# A minibinder on the MnmG N-terminal domain

The binder covers a surface made mostly of loops on an MnmG N-terminal domain-containing protein from Bacillaceae, where nonpolar side chains lie among polar and positively charged ones. All structures and binding effects here are computed predictions rather than laboratory measurements.

Target sequence: MSEVIIIGGGVAGLSASIFTAKAGLKTTVFDFGPSQITRVSSVQNIPGFPNGIAGTEWIEQAKQQATKFNVEIKNEKVTELMKNDDGSFEVKTENGSYQAKYVIVATNVQKELLEPFGFTTEVNSRVPNGKAKAIINIPWTGETEVENLYLAGLITEIPSQTVVVAGQGAAVGITIASKEKGEPFMWHDL

Starting binder: GSEIEKFLDWLLENGVKDEEQREYALSLVLSSMEEYGIEDLDAKEFVEMFKWIEEEQDVEVER

Structure prediction before any mutation:
């Protein structure tokens, strides 16, 4: 049983998973489809990599880091997200059903999962062509009007650069950890 | 389809002479379309999206 389910194993989702897991929350990531970063042969704009890093390498190292903190990563497509009467969530995949107290939706590919919750969308003005949409009015912390349901990554109006998306994912994870503890979650390396 | 072919032709005409680099450029746009939930683009929009990706992601397709 998971305390946190993250739908989307890209930059935002993996970044969030590290923090929820470090806080002692059993965390599962459902990874579905490749993220854009895996198509970039050398990502030049991540601090700490003065000669760039292959997008595939960055994502694989992020997965290794998440696994080090006991995040379970599943290669399964999520088909349905529902909120139960007791306030927990049910996440259905092609292989079964999973319950969680907290859910992070960190994928824009499966935005139909959110249709039952009625979030407002608008054209994402950061993207040329007028054809991209984002869910609006989501704070940096990812909180929604639906208790314990959070949004991370490009499904919201954040900039698309890897470090911004990773930072927002971390902020969502910290927010959940702080809510679960009833006090600010502090990850200090002394 | 034909919009993708027009984009590939534009890349060639604009100095992306290596076929692997043109396919790389296409893959960047297609991946970005997927992440943003964009179903289709015409050829002009492919070019616009590609230029935006190069600027925003600090990516260079070899000319």
């Amino acid at each position: 049983m998971s305390e946190v389910i993250i739908i989307g194993g890209g930059v935002a989702g993996l970044s969030a998973s590290i923090f929820t897991a470090k806080a002692g929350l059993k965390t599962t990531v459902f990874d579905f489809g490749p993220s854009q970063i895996t198509r970039v042969s050398s990502v030049q704009n991540i601090p700490g990599f003065p000669n760039g890093i292959a997008g595939t390498e960055w994502i694989e190292q992020a997965k290794q880091q998440a696994t080090k903190f006991n995040v379970e990563i599943k290669n399964e497509k999520v088909t349905e997200l529902m909120k139960n009467d007791d306030g927990s969530f049910e996440v259905k995949t092609e292989n079964g059903s999973y319950q969680a107290k907290y859910v992070i939706v960190a994928t824009n590919v499966q935005k139909e999962l959110l249709e039952p919750f009625g979030f407002t969308t608008e054209v994402n003005s950061r993207v040329p062509n007028g054809k991209a949409k984002a869910i609006i009015n989501i704070p940096w912390t990812g909180e929604t009007e639906v208790e314990n349901l959070y949004l991370a990554g490009l499904i919201t109006e954040i900039p698309s650069q890897t470090v911004v998306v990773a930072g927002q994912g971390a902020a969502v994870g910290i927010t959940i950890a702080s809510k679960e503890k009833g006090e600010p979650f502090m990850w200090h390396d002394l | 389809g034909s919009e993708i072919e027009k984009f590939l032709d534009w890349l060639l005409e604009n100095g992306v002479k290596d076929e692997e680099q043109r396919e790389y450029a296409l893959s960047l746009v297609l991946s970005s379309m997927e992440e943003y939930g964009i179903e289709d683009l015409d050829a002009k929009e492919f070019v616009e999206m590609f230029k935006w990706i190069e600027e925003e992601q600090d990516v260079e397709v070899e000319r």

The binder's second helix runs along target Gln36 to Ser41 and reaches target Leu154. A connecting loop passes target Lys131, and the third helix meets target Val127, Pro128 and Ser160. Residues belong to the binder unless marked as the target's. Each trial starts from the running best and is compared with it.

## The second helix and connecting loop

In trial 1, p.Tyr36Val leaves a far weaker predicted binder. Tyr36, on the second helix, rests against target Val127, Ala132 and Leu154. The variant has no reliable bound position, perhaps because valine is too short to span this nonpolar patch.

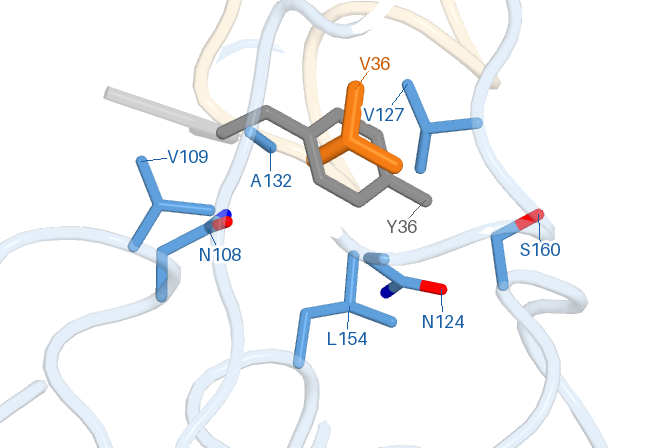
The p.Tyr36Val site, with the old side chain gray, the new one orange, and target residues, including Val127, Ala132 and Leu154, blue. Only one of the repeated predictions is pictured each time, with dashes for its possible hydrogen bonds; the discussion ignores those that don't recur across predictions.

Trial 2 combines p.Ser31Gly, p.Met49Phe, p.Asp58Gly and p.Val59Ile, which are predicted to make the binder better at holding the target. Phe49 keeps methionine's contacts with target Val127 and Pro128, while Ile59 settles against target Val40, which valine only grazes. Gly31 gives up most of serine's contact with target Gln36 and Arg39, Gly58 stays peripheral, and Ser27 gains a hydrogen bond to target Arg39. Fuller nonpolar packing may help, but no edit is isolated. All four carry forward.

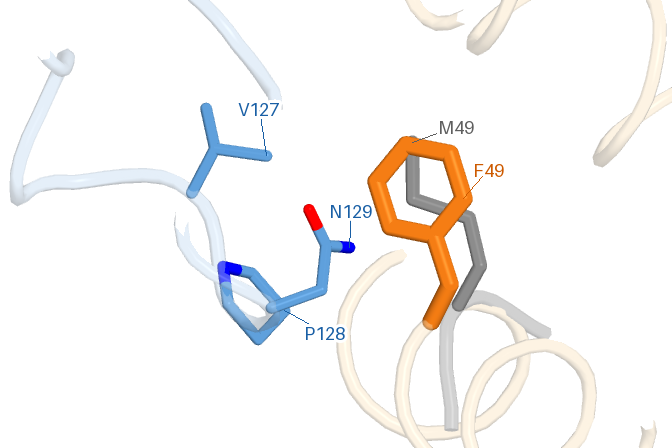
The p.Met49Phe edit beside target Val127 and Pro128.

For trial 3, p.Ile38Phe, predicted binding moves downward. In the loop, isoleucine touches target Lys131 and Ala132, whereas phenylalanine keeps only the lysine. Asp40 also loses its salt bridge and backbone hydrogen bond to that lysine, suggesting that the bulky ring displaces the loop.

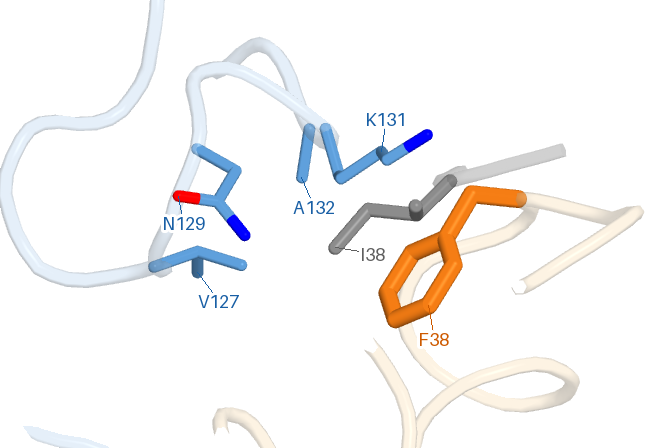
The p.Ile38Phe edit near target Lys131 and Ala132.

In trial 4, p.Glu35Arg, p.Gly37Ala, p.Leu41Asn and p.Phe49Tyr leave a far weaker predicted binder. Beforehand, Glu35 meets target Gln36, Asn108 and Leu154, while Leu41 and Phe49 cover target Val127 to Asn129. The variant cannot be placed with confidence, so contacts cannot identify the cause.

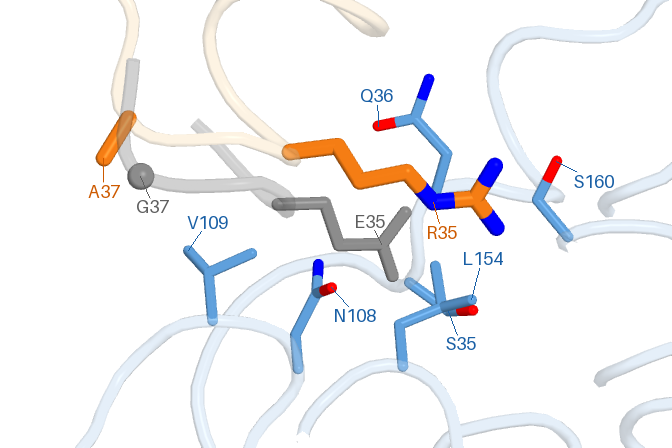
The p.Glu35Arg and p.Gly37Ala edits near target Gln36, Asn108 and Leu154.

According to the prediction, trial 5, p.Leu28Glu, makes the binder worse at holding the target. Leucine lies against target Arg39 and Val40, and glutamate only brushes them. Despite the nearby positive charge, no salt bridge forms, so nonpolar packing seems to matter more here.

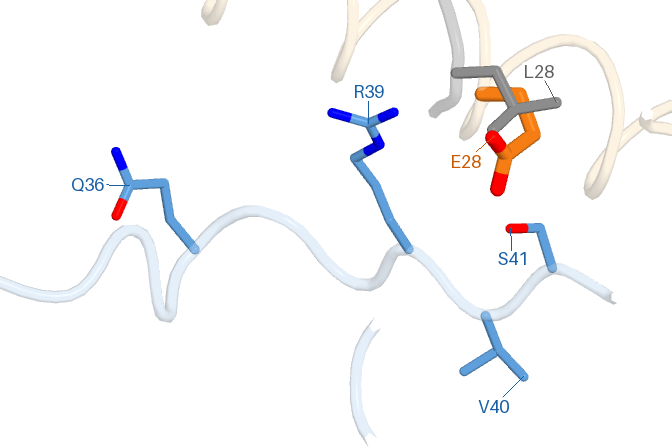
The p.Leu28Glu edit facing target Arg39 and Val40.

Trial 6 brings p.Ser27Val, p.Leu28Ser, p.Gly31Asp and p.Glu35Ser, and predicted binding falls. Val27 touches target Arg39 but cannot keep serine's hydrogen bond. Ser28 and Asp31 make no lasting contact, and Ser35 loses glutamate's packing on target Gln36 and Leu154. The shortened side chains probably leave this helix face underfilled.

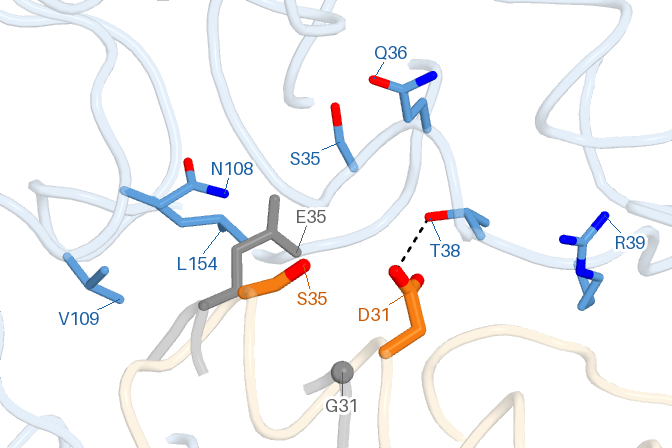
The p.Glu35Ser and p.Gly31Asp edits near target Gln36, Arg39 and Asn108.

In trial 7, p.Glu35Ile leaves a far weaker modelled binder, with no dependable docking. Glutamate packs against target Gln36 and Leu154 while its backbone hydrogen-bonds to target Asn108. Isoleucine, branched near the backbone and lacking a polar tip, may fit this partly polar site poorly.

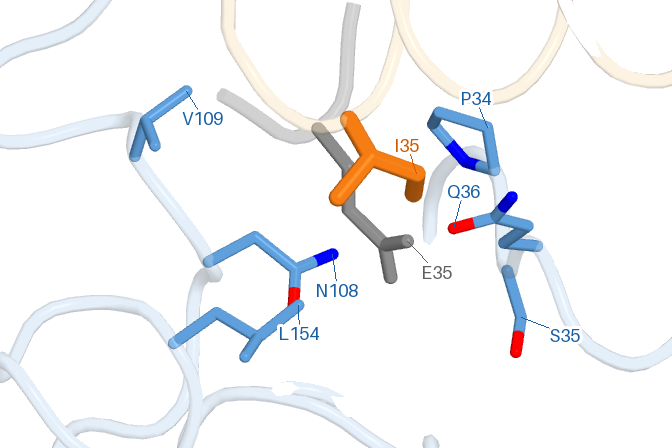
The p.Glu35Ile edit among target Gln36, Asn108 and Leu154.

## Along both contact helices

Trial 8, p.Gln57Tyr, is predicted to improve the binder's hold. On the third helix, glutamine offers a backbone hydrogen bond to target Asn45. Tyrosine instead lies against target Gln36, Ile37, Val40 and Val43 and pairs backbones with target Gln44. Its broad ring plausibly shields this largely nonpolar patch from water. The edit joins the running best.

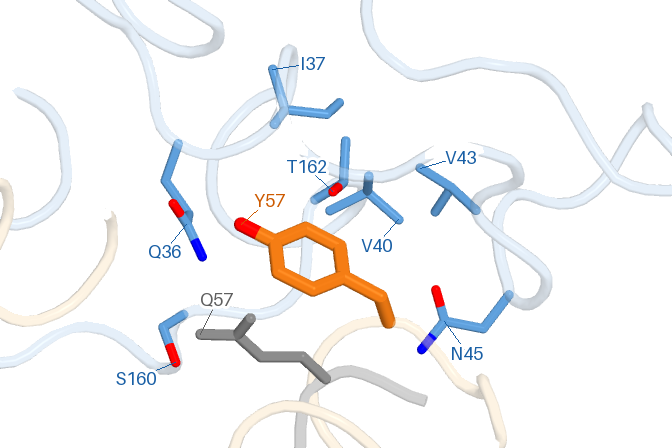
The p.Gln57Tyr edit beside target Ile37, Val40 and Val43.

With p.Tyr24Glu, p.Leu26Lys and p.Asp40Glu in trial 9, expected binding goes down. Glu24 preserves tyrosine's hydrogen bonds to target Ser41, and position 26 stays off the interface. Glu40 loses aspartate's salt bridge to target Lys131, and Glu34 loses its own to target Arg39. These lost charge pairs may contribute.

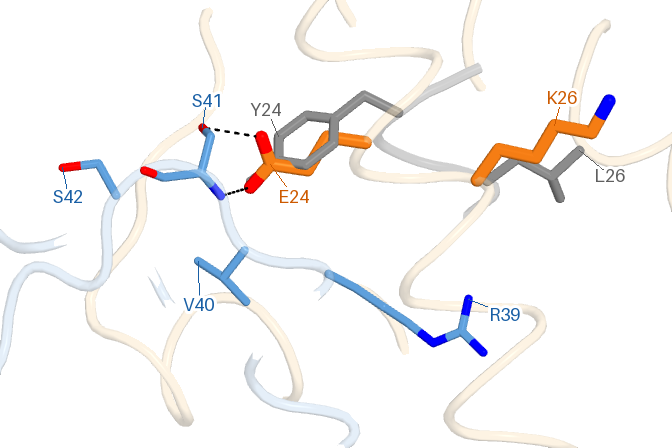
The p.Tyr24Glu and p.Leu26Lys edits with target Val40 and Ser41.

In trial 10, p.Glu35Gln, p.Trp52Phe and p.Glu56Ser leave a stronger predicted binder. Gln35, similar to glutamate in shape but neutral, stays against target Leu154 and pairs backbones with target Val109. Phe52 gives up tryptophan's hydrogen bond to target Arg126 but covers target Val127, Pro128 and Ser160. Ser56 retains hydrogen bonds to target Asn45 and Ser160. Their contributions cannot be separated, and all three carry forward.

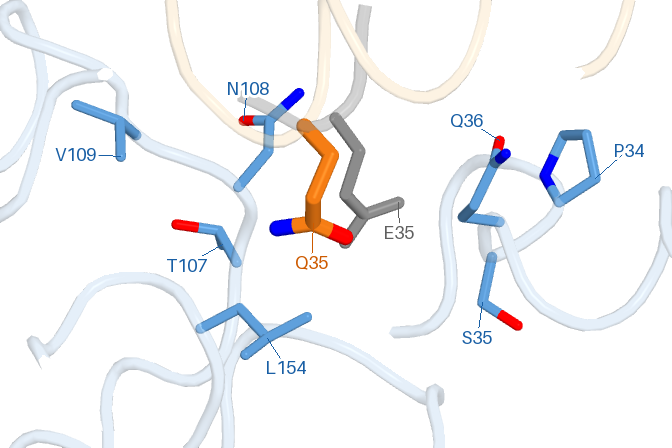
The p.Glu35Gln edit near target Asn108, Val109 and Leu154.

## Around target Arg39 and Lys131

Trial 11 makes p.Gly31Lys, p.Glu34Gln, p.Asp40Glu and p.Asp42Glu, and the predicted hold worsens. Lys31 adds contacts that glycine lacks but puts a positive charge beside target Arg39, which loses its hydrogen bond with Ser27. Glu40 drops the salt bridge to target Lys131, while positions 34 and 42 remain marginal. Poorer charge matching is a plausible cause.

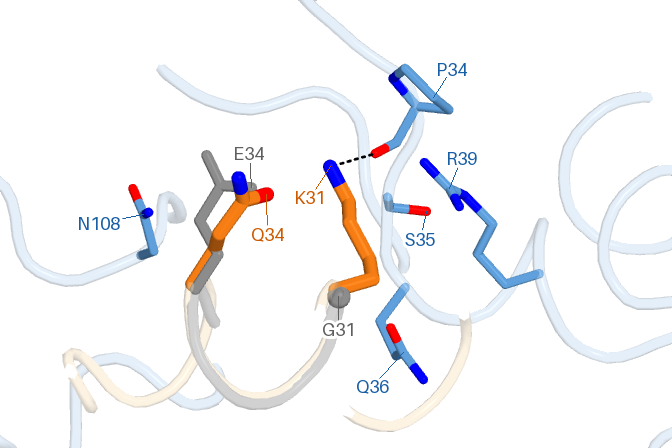
The p.Gly31Lys and p.Glu34Gln edits near target Pro34, Gln36 and Arg39.

For trial 12, p.Tyr24Leu, p.Glu34Tyr and p.Gly37Tyr, computed binding drops steeply, and no convincing bound arrangement emerges. Leucine lacks the hydroxyl that Tyr24 offers target Ser41, and two large rings replace residues that only skim the target. Either change could be responsible.

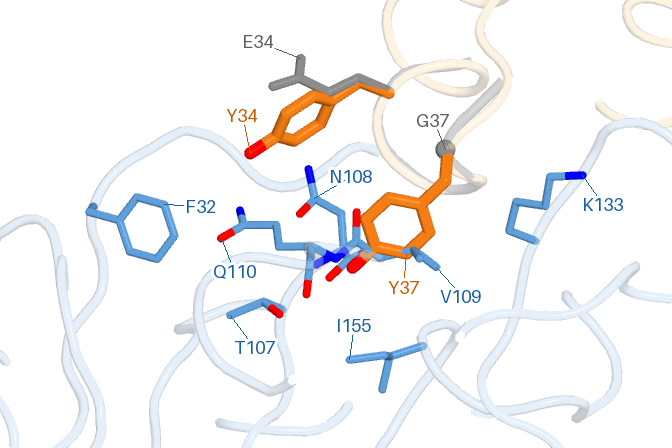
The p.Glu34Tyr and p.Gly37Tyr edits, overlaid on the earlier design's pose, near target Asn108, Val109 and Lys133.

In trial 13, p.Leu28Tyr leaves a far weaker predicted binder. Leucine fits against target Arg39 and Val40, whereas the variant's placement is uncertain. Alongside the glutamate and serine results, this suggests a site suited to a medium-sized nonpolar side chain.

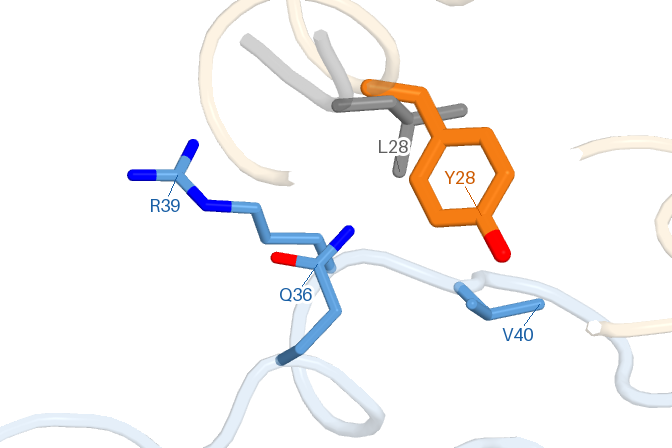
The p.Leu28Tyr edit facing target Gln36, Arg39 and Val40.

Trial 14 combines p.Glu34Ala, p.Gly37Val and p.Ile38Val, which are predicted to make the binder much worse at holding the target. Ala34 sits clear and Val37 makes only glancing contact. Val38 loses isoleucine's packing against target Lys131 and Ala132, and second-helix hydrogen bonds to target Gln36 and Arg39 are lost. Glycine may permit a loop turn that valine resists.

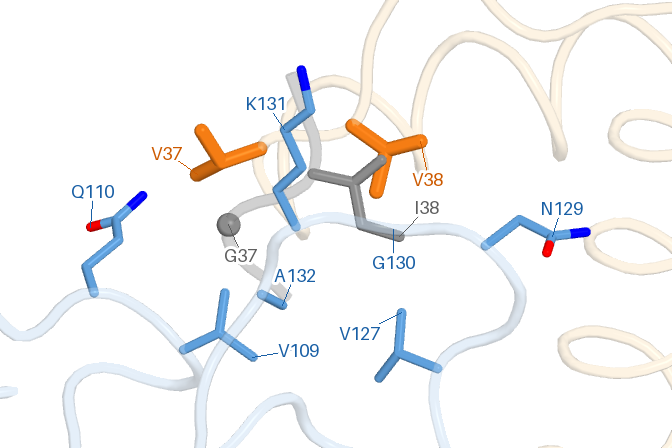
The p.Ile38Val and p.Gly37Val edits near target Val109, Lys131 and Ala132.

## The target's Gln36 to Gln44 stretch

Trial 15, p.Tyr57Gln, sends predicted binding downward. Glutamine hydrogen-bonds to target Gln36 but gives up the ring's contacts with target Ile37, Val40 and Val43, along with the backbone pairing to target Gln44. This supports the reading of trial 8.

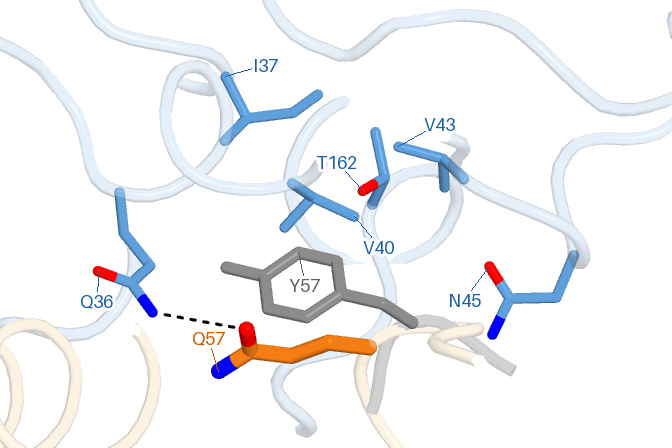
The p.Tyr57Gln edit beside target Gln36, Ile37, Val40 and Val43.

In trial 16, p.Tyr24Trp, p.Ser32Asn, p.Ile38Val and p.Asp40Glu leave a far weaker predicted binder. Trp24 loses the hydrogen bonds to target Ser41, Asn32 those to target Gln36, and Glu40 the salt bridge to target Lys131. Val38 stays packed here, so the lost polar contacts seem the likelier cause.

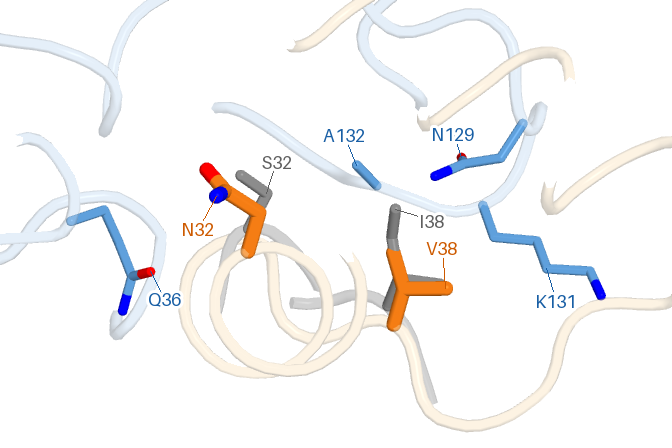
The p.Ile38Val and p.Ser32Asn edits with target Gln36, Lys131 and Ala132.

## The whole interface

The best design overall carries the edits of trials 2, 8 and 10 and is predicted to bind far better than the start, with a confidently modelled interface.

Final binder: GSEIEKFLDWLLENGVKDEEQREYALSLVLGSMEQYGIEDLDAKEFVEFFKFIEESYGIEVER

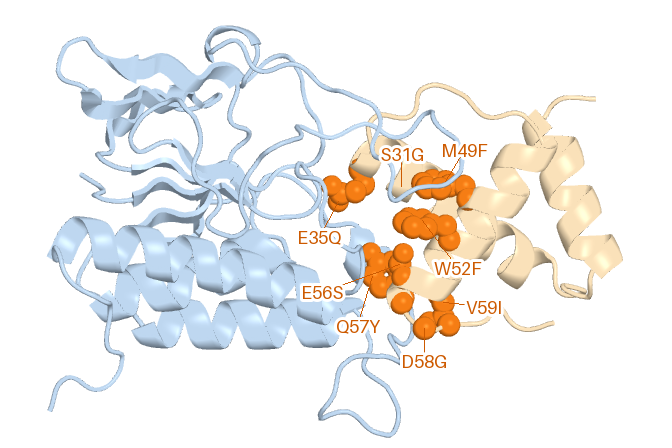
The final complex, with the target pale blue, the binder pale orange, and side chains that differ from the start as orange spheres.

The predictions favor tyrosine at 57 over target Ile37, Val40 and Val43, tyrosine at 36 against target Val127 and Ala132, leucine at 28 on target Val40, and a glutamine-sized polar side chain at 35. Single edits support the importance of each position. With less direct evidence, they favor phenylalanines at 49 and 52 around target Val127, and isoleucine at 59.

Around this core, they favor keeping hydroxyls at 24, 27 and 32 for target Ser41, Arg39 and Gln36 respectively, and a loop with Gly37, Ile38 and Asp40 beside target Lys131. They disfavor charge or a large ring at 28, isoleucine at 35, valine at 36 and phenylalanine at 38. Lysine at 31, glutamate at 40 and replacements for Gly37 also look unpromising, though these appear only alongside other edits.